# Minibinder design against a cyanobacterial dehydratase

The target is a putative pterin-4-alpha-carbinolamine dehydratase from Cyanophyceae.

Target sequence: MSNLLTEIEIQEQAKLINGWTIELDKLILIRKFNDFIQAIDFVNKLVEPSEAIEHHPDIEISYNRVRICLTTHDAGGLTQKDFDLARSISKIS

Starting binder: SERERLLAEELREAEEKLAAGGSSPEAREALEKLEKAEKEKGSFSKPREFDFDFPRGFRIRISYDPERSGESELFYAYLLVLRIALRLR

Backbone model:
């Protein structure tokens, strides 16, 4: 069970995750790679942190571009789990 | 290349594990989608999207464009699906 973050909490958490965009109730990251193989390797690396946090992203792979979208559907917006996962994803090279 | 050789071995090992140990219904469905796309790749004339729903809400969409993607890219998409299916079975 997860609680929605307040606007103040979202602003504070957003300072800790460079490169993510906040759109309405979603965190969005777009990464671009040299080719499809590197994009696939990156997505493979998302599985373990997502399982560890018990929170999973929506992922779109378009050739060398990966779009990651985080939200907590049950809560109808952003929760601490969204930001915990975003920070973990940001550490993946 | 060395990377391609290592990935081909990983694919062979993953296929053997799935054949021997079974896989979730979601993993089998995902593999069937890619196998069908592999068999039909010569008849593709337009970009296609593949949506995969894995256990515990892990969702991946892959856009395949035959003018930008070759056979190796479909192979790596298949490898991705196998890796996730084994991890989440």
């Amino acid at each position: 069970m997860s609680n929605l973050l307040t606007e103040i909490e979202i602003q504070e958490q957003a300072k800790l995750i460079n490169g993510w965009t906040i759109e309405l109730d979603k965190l969005i990251l777009i990464r671009k790679f040299n080719d499809f193989i590197q994009a696939i390797d990156f997505v493979n690396k998302l599985v373990e942190p997502s399982e560890a946090i018990e929170h999973h992203p929506d992922i779109e792979i378009s050739y060398n571009r990966v779009r990651i979208c985080l939200t907590t559907h049950d809560a109808g917006g952003l929760t601490q789990k969204d930001f915990d996962l975003a920070r973990s994803i940001s550490k993946i090279s | 290349s060395e990377r391609e050789r290592l990935l081909a071995e990983e694919l062979r090992e993953a296929e053997e594990k799935l054949a021997a140990g079974g896989s979730s219904p979601e993993a089998r469905e995902a593999l069937e989608k890619l196998e069908k796309a592999e068999k039909e790749k010569g008849s593709f004339s337009k970009p296609r999207e593949f949506d995969f729903d894995f256990p515990r809400g892990f969702r991946i969409r892959i856009s395949y464009d035959p003018e930008r993607s070759g056979e190796s890219e479909l192979f790596y998409a298949y490898l991705l699906v196998l890796r996730i299916a084994l991890r989440l079975r």

All structures and binding outcomes here come from computational predictions of the complex, with nothing measured.

## The paired strands and neighboring helices

The first variant is F58->M. Binder F58, on strand 2, rests against target V47, S50, H56 and I59. If we introduce methionine, we see much tighter predicted binding, and this becomes the current lead. M58 keeps target V47 and H56, while binder R59, I62 and S63 gain contacts with target P57, I61 and S62, respectively. A slimmer, flexible side chain may let the strands settle together.

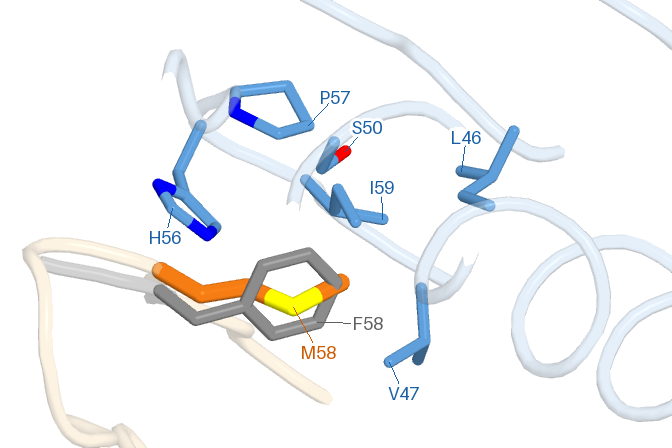
F58->M near target V47, H56 and I59, with the old side chain gray, the new one orange and target residues blue. Each close-up shows one of several predicted models, with close polar atoms joined by dashes; some don't hold up in repeat predictions, and the text doesn't count them.

Next come R59->W, E73->I, A77->M and L88->Y. Binder R59 pairs with the target backbone and forms a salt bridge to target D58; E73 and A77 touch target F36, and L88 touches target V47 and E51. Predicted affinity goes down sharply. W59 loses the bridge and the backbone bond to target P57, and Y88 leaves target V47. Either change could contribute.

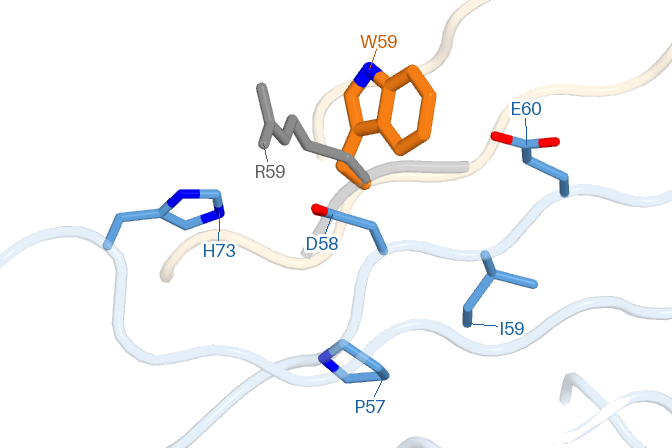
R59->W beside target P57, D58 and E60.

Another variant combines R3->E, R61->Q and R68->V. These arginines respectively graze target I37, lie against target E60 and touch target Y63. Owing to these mutations, the modelled complex weakens greatly. Q61 keeps its backbone pairing but leaves target E60, E3 has no steady contact, and V68 still meets target Y63. Removing positive charge near an acidic target strand may be costly.

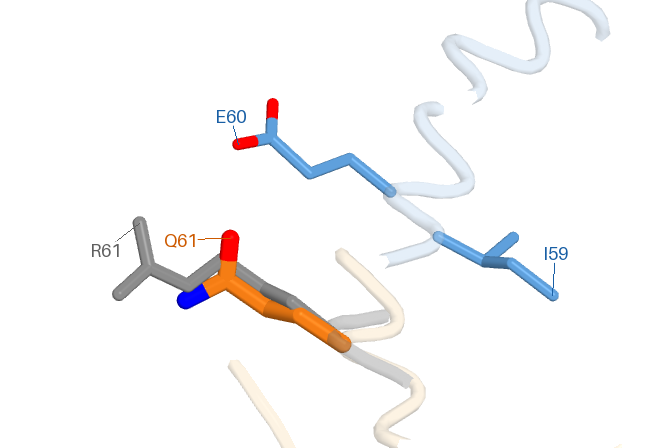
R61->Q beside target I59 and E60.

Now take R56->M, M58->A, E73->Q and L80->R. Binder R56 bridges to target E51, M58 touches target V47 and H56, E73 meets target F36, and L80 sits against target I40, V43 and N44. This binder is predicted to bind far more weakly than the current lead. It has no reliable placement, so any explanation is tentative, but shrinking M58 and charging L80 plausibly spoil hydrophobic packing.

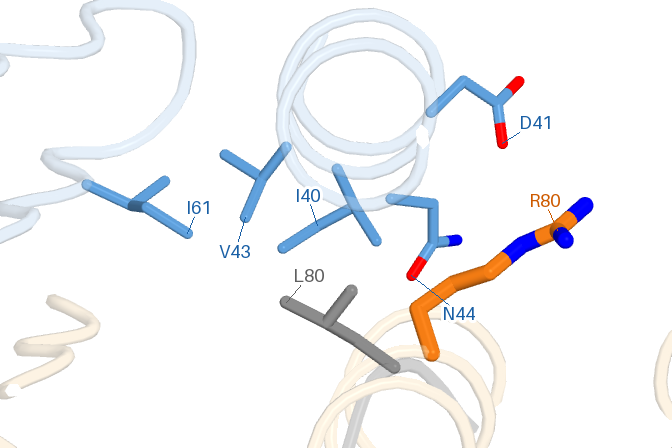
L80->R near target I40, V43 and N44.

R56->L and M58->N alter the same contacts around target E51 and H56, together with S69->Y and Y76->M. Binder S69 grazes target Y63, and Y76 covers target F36, I37 and I40. The likely effect is that predicted binding gets much weaker. No dependable arrangement emerges; losing the salt bridge and putting a polar amide beside target V47 are possible causes.

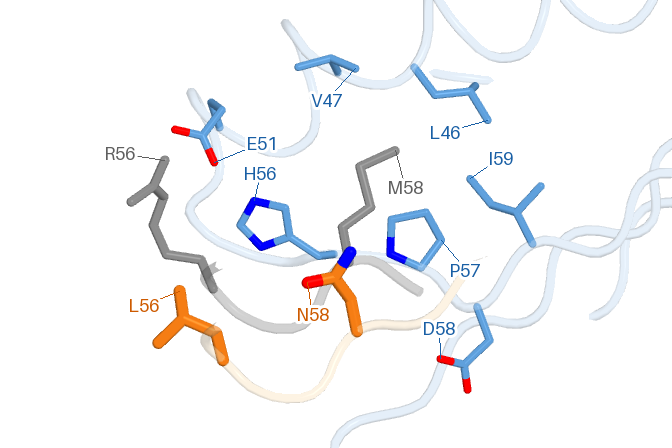
M58->N and R56->L, overlaid on the earlier design's pose, near target V47, E51 and H56.

Consider G57->K, I60->N, D65->I and E73->S. Binder G57 skims target H56 through D58, I60 touches target I59 and I61, D65 meets target Y63, and E73 meets target F36. With these introduced, we see far looser predicted binding. The binder's position becomes uncertain, perhaps because asparagine suits the target's isoleucines poorly or lysine crowds the glycine site.

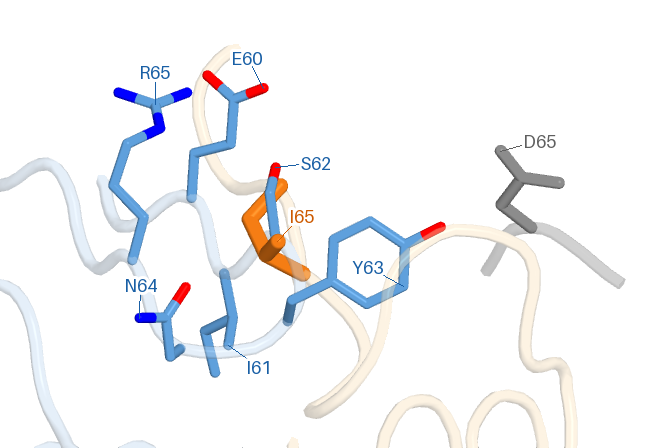
D65->I, overlaid on the earlier design's pose, near target S62, Y63 and N64.

The next set is R3->K, I62->A, R68->L and I84->Y. Binder R3 grazes target I37, I62 touches target F36 and I61, R68 meets target Y63, and I84 rests on target V47. Predicted affinity falls steeply. Again there is no trustworthy complex to inspect, though a cavity at binder position 62 and crowding at 84 are plausible.

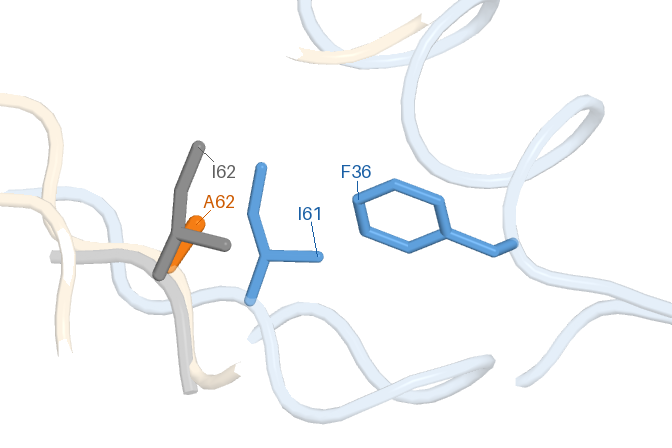
I62->A beside target F36 and I61.

## The loop beside target Y63

S69->N alone changes a binder loop residue that only brushes target Y63. Owing to this mutation, the predicted complex weakens. N69 brushes target F36 and Y63, while binder R56 and I62 lose packing against target E51 and I61, and binder S63 loses its hydrogen bond to target S62. A small shift along the interface may be responsible.

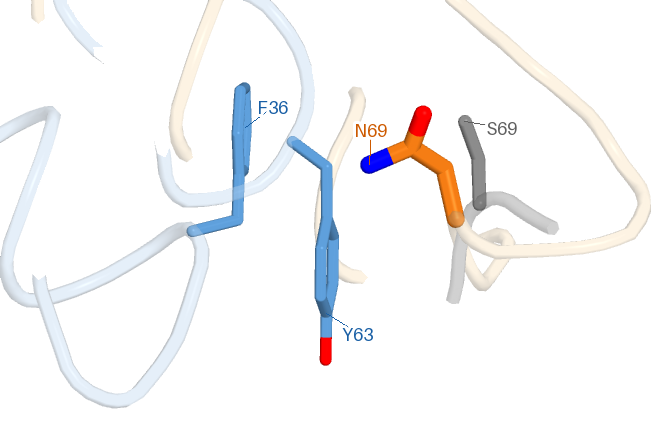
S69->N near target F36 and Y63.

S69->N then appears with K17->R, E73->D and Y78->Q. Binder E73 touches target F36, while K17 and Y78 make no steady target contact. This binder is expected to bind more strongly than the current lead, and all four mutations carry forward. N69 now rests against target Y63, D73 keeps target F36, and binder R87 gains a salt bridge to target E51. Since S69->N alone is unfavorable, its companions seem to matter, but none is isolated.

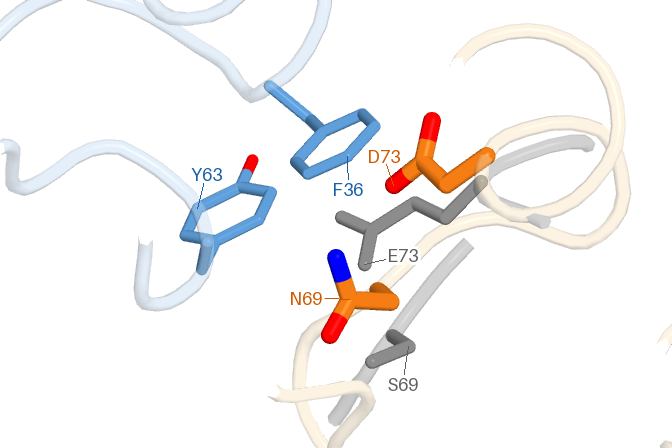
E73->D and S69->N beside target F36 and Y63.

## Helix 3 and its surroundings

In R56->E, L80->E and R87->Y, both arginines start out bridged to target E51, R87 also to target E48, and L80 lies against target I40, V43 and N44. The predicted effect is that binding gets far weaker. Those bridges vanish, and E80 loses target V43 and sits near target D41. Repulsion from this acidic helix is a reasonable explanation.

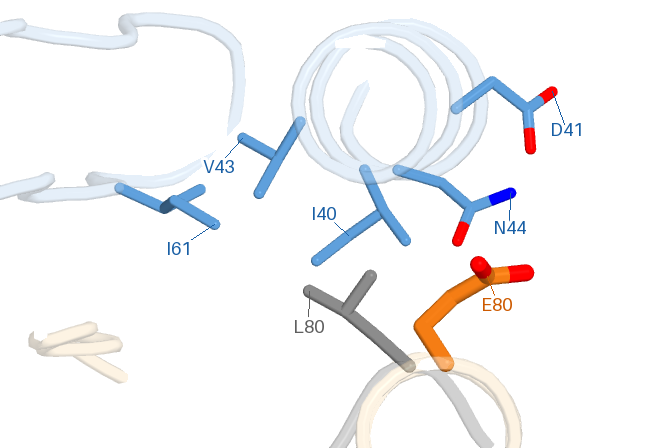
L80->E near target I40, D41 and V43.

Next are M58->L, S63->W and D73->L. Binder M58 touches target V47, H56 and P57, S63 pairs with target I61 and touches target S62, and D73 meets target F36. Making these changes, we see much looser modelled binding. W63 and L73 retain their partners, but L58 loses target V47, and binder R87 no longer bridges to target E51. Branched leucine may lack methionine's reach.

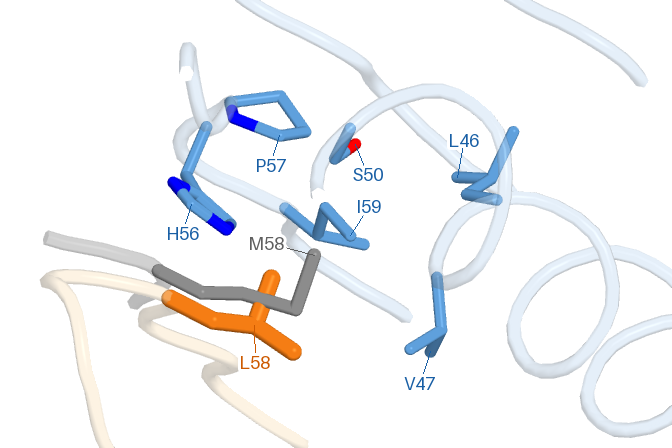
M58->L near target V47, H56 and P57.

N69->S, D73->V and V81->L change binder residues that touch target Y63, target F36 and nothing steadily, respectively. Predicted affinity drops a long way. S69 only skims target Y63, and V73 keeps target F36 while binder I62 loses it. Binder E49 also approaches target E60, suggesting a shift that brings like charges together.

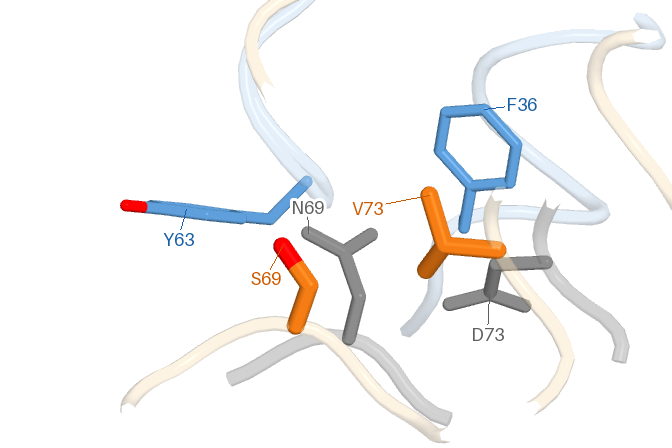
D73->V and N69->S beside target F36 and Y63.

L6->R changes a binder helix 1 residue with no steady target contact. With this mutation, the predicted complex holds about as well as before, and the current lead keeps L6. R6 finds no partner either, which probably explains the indifference.

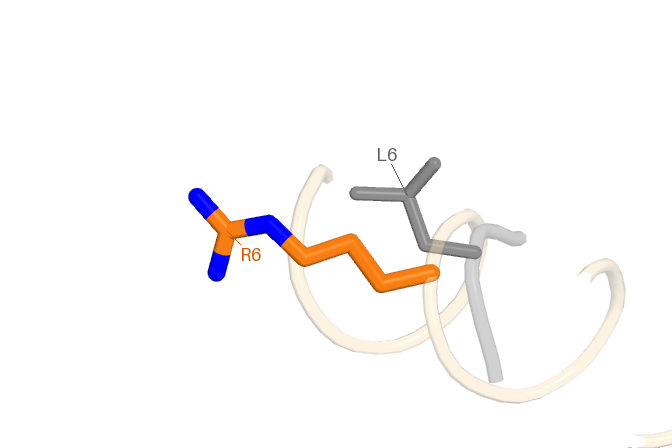
L6->R, with the old binder overlaid on the new pose and no target residue close enough to draw.

Now come A37->M, K41->R and Y76->R. Of these binder residues, only Y76 steadily touches the target, at F36 and I37. This variant is predicted to bind more strongly than the current lead and replaces it. R76 keeps both partners, while M37 and R41 stay off the interface. Binder R87 gains a hydrogen bond to the backbone of target N44 but loses its bridge to target E51. Added positive charge may suit the acidic target, though the contacts do not clearly explain the gain.

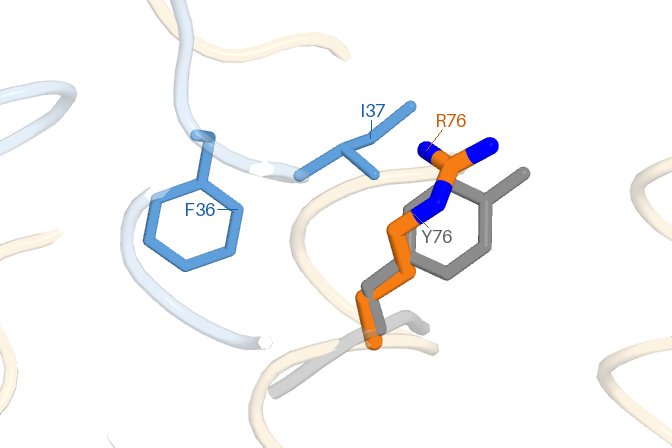
Y76->R beside target F36 and I37.

## Target F36 and the adjoining strand and helix

Take R59->Y, D73->W, R87->M and L88->R. Binder R59 bridges to target D58, D73 touches target F36, R87 meets target N44 and V47, and L88 meets target V47 and E51. The effect is that modelled binding gets far weaker. Y59 preserves backbone pairing without the bridge, M87 loses the bond to target N44, and R88 bridges to target E51 but leaves target V47. Binder R76 and A77 lose target F36, possibly displaced by bulky W73.

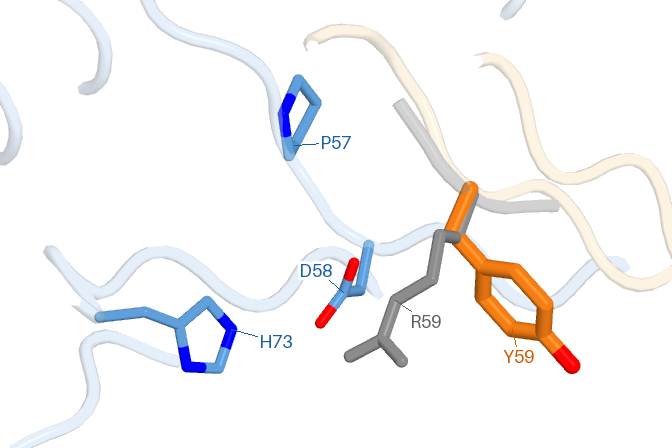
R59->Y near target P57, D58 and H73.

S63->W, D73->I and R76->M change binder residues lying against target S62, target F36, and target F36 and I37, respectively. If we introduce them, we see looser predicted binding. W63 keeps its pairing, I73 adds target Y63, and M76 trades target I37 for I40. Binder R68 loses target Y63, so the new packing may come at the expense of existing contacts.

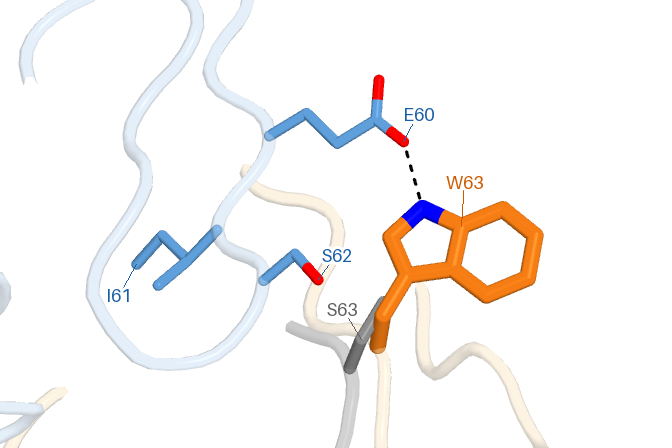
S63->W beside target E60, I61 and S62.

Another combination is D73->V, L80->T and R87->H. Binder D73 touches target F36, L80 spans target I40, V43 and N44, and R87 meets target N44 and V47. Computed affinity goes down markedly. V73 keeps its partner, but T80 reaches only target I40 and H87 only target V47. The shorter side chains probably cover the target helix less well.

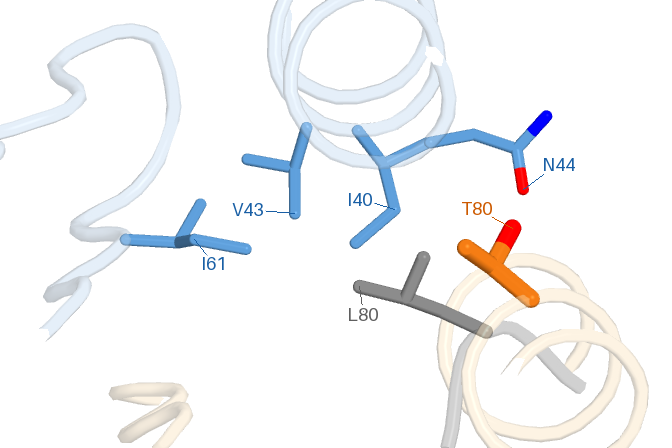
L80->T near target I40, V43 and N44.

I62->W enlarges a binder residue that now only lightly touches target F36 and I61. Owing to this mutation, the modelled complex weakens greatly. W62 packs against both, but binder R56 loses its bridge to target E51 and binder R61 leaves target E60. The large ring seems to gain local contact by disturbing the wider fit.

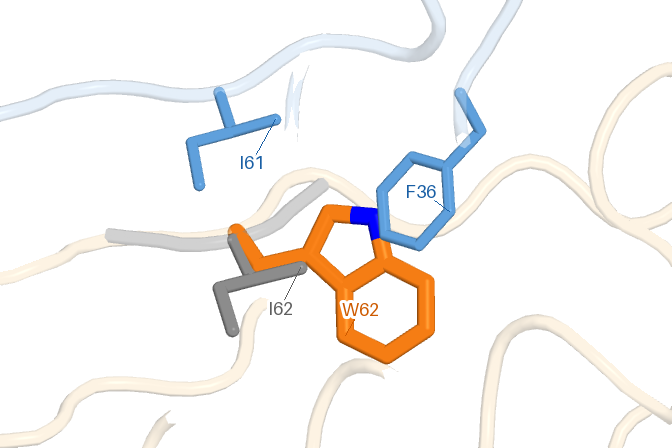
I62->W beside target F36 and I61.

N69->K replaces a binder residue that skims target F36 and Y63. This binder is predicted to bind much more weakly than the current lead. K69 has no steady target contact, but so small a loss does not explain so large an effect.

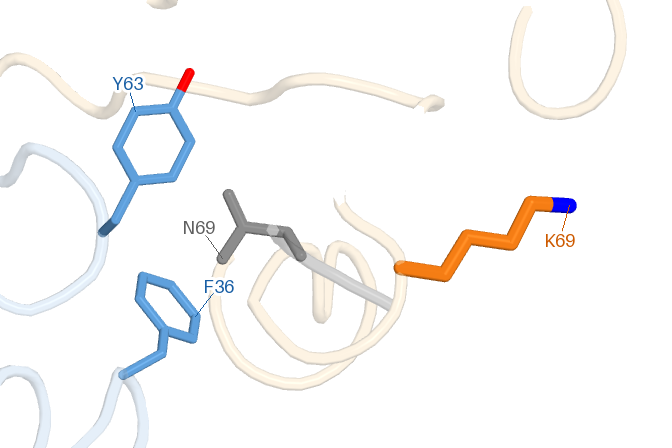
N69->K near target F36 and Y63.

## The whole interface

The best design carries K17->R, A37->M, K41->R, F58->M, S69->N, E73->D, Y76->R and Y78->Q. Its interface is confidently modelled, and its predicted binding is far better than the starting binder's.

Final binder: SERERLLAEELREAEERLAAGGSSPEAREALEKLEKMEKERGSFSKPREFDFDFPRGMRIRISYDPERNGESDLFRAQLLVLRIALRLR

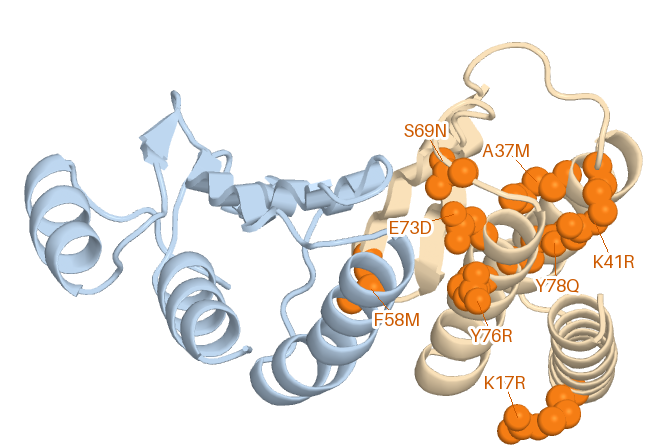
The final complex, with the target pale blue, the binder pale orange and side chains that differ from the start as orange spheres.

The predictions favor a binder strand whose positions 59, 61 and 63 pair with the backbone of target P57, I59 and I61. At binder position 58, flexible methionine against target V47 and H56 is the only improvement traced to a single mutation. Isoleucines at binder positions 60 and 62 supply modest hydrophobic bulk, and tryptophan at 62 is strongly disfavored.

On binder helix 3, the favored design has aliphatic L80, I84 and L88 along target I40, V43 and V47, with short D73 and A77 and long R76 around target F36. Binder arginines 56, 59 and 61 meet target E51, D58 and E60, and binder R87 reaches the backbone of target N44. These preferences come from combined mutations, so each is less certain individually.

The predictions argue against removing those arginines, putting polar or charged side chains at binder positions 58, 60 and 80, or assuming that more hydrophobic bulk near target F36 will help. Positive charge is not favored everywhere either: arginine at binder position 6 changes little, and lysine at 69 greatly weakens predicted binding.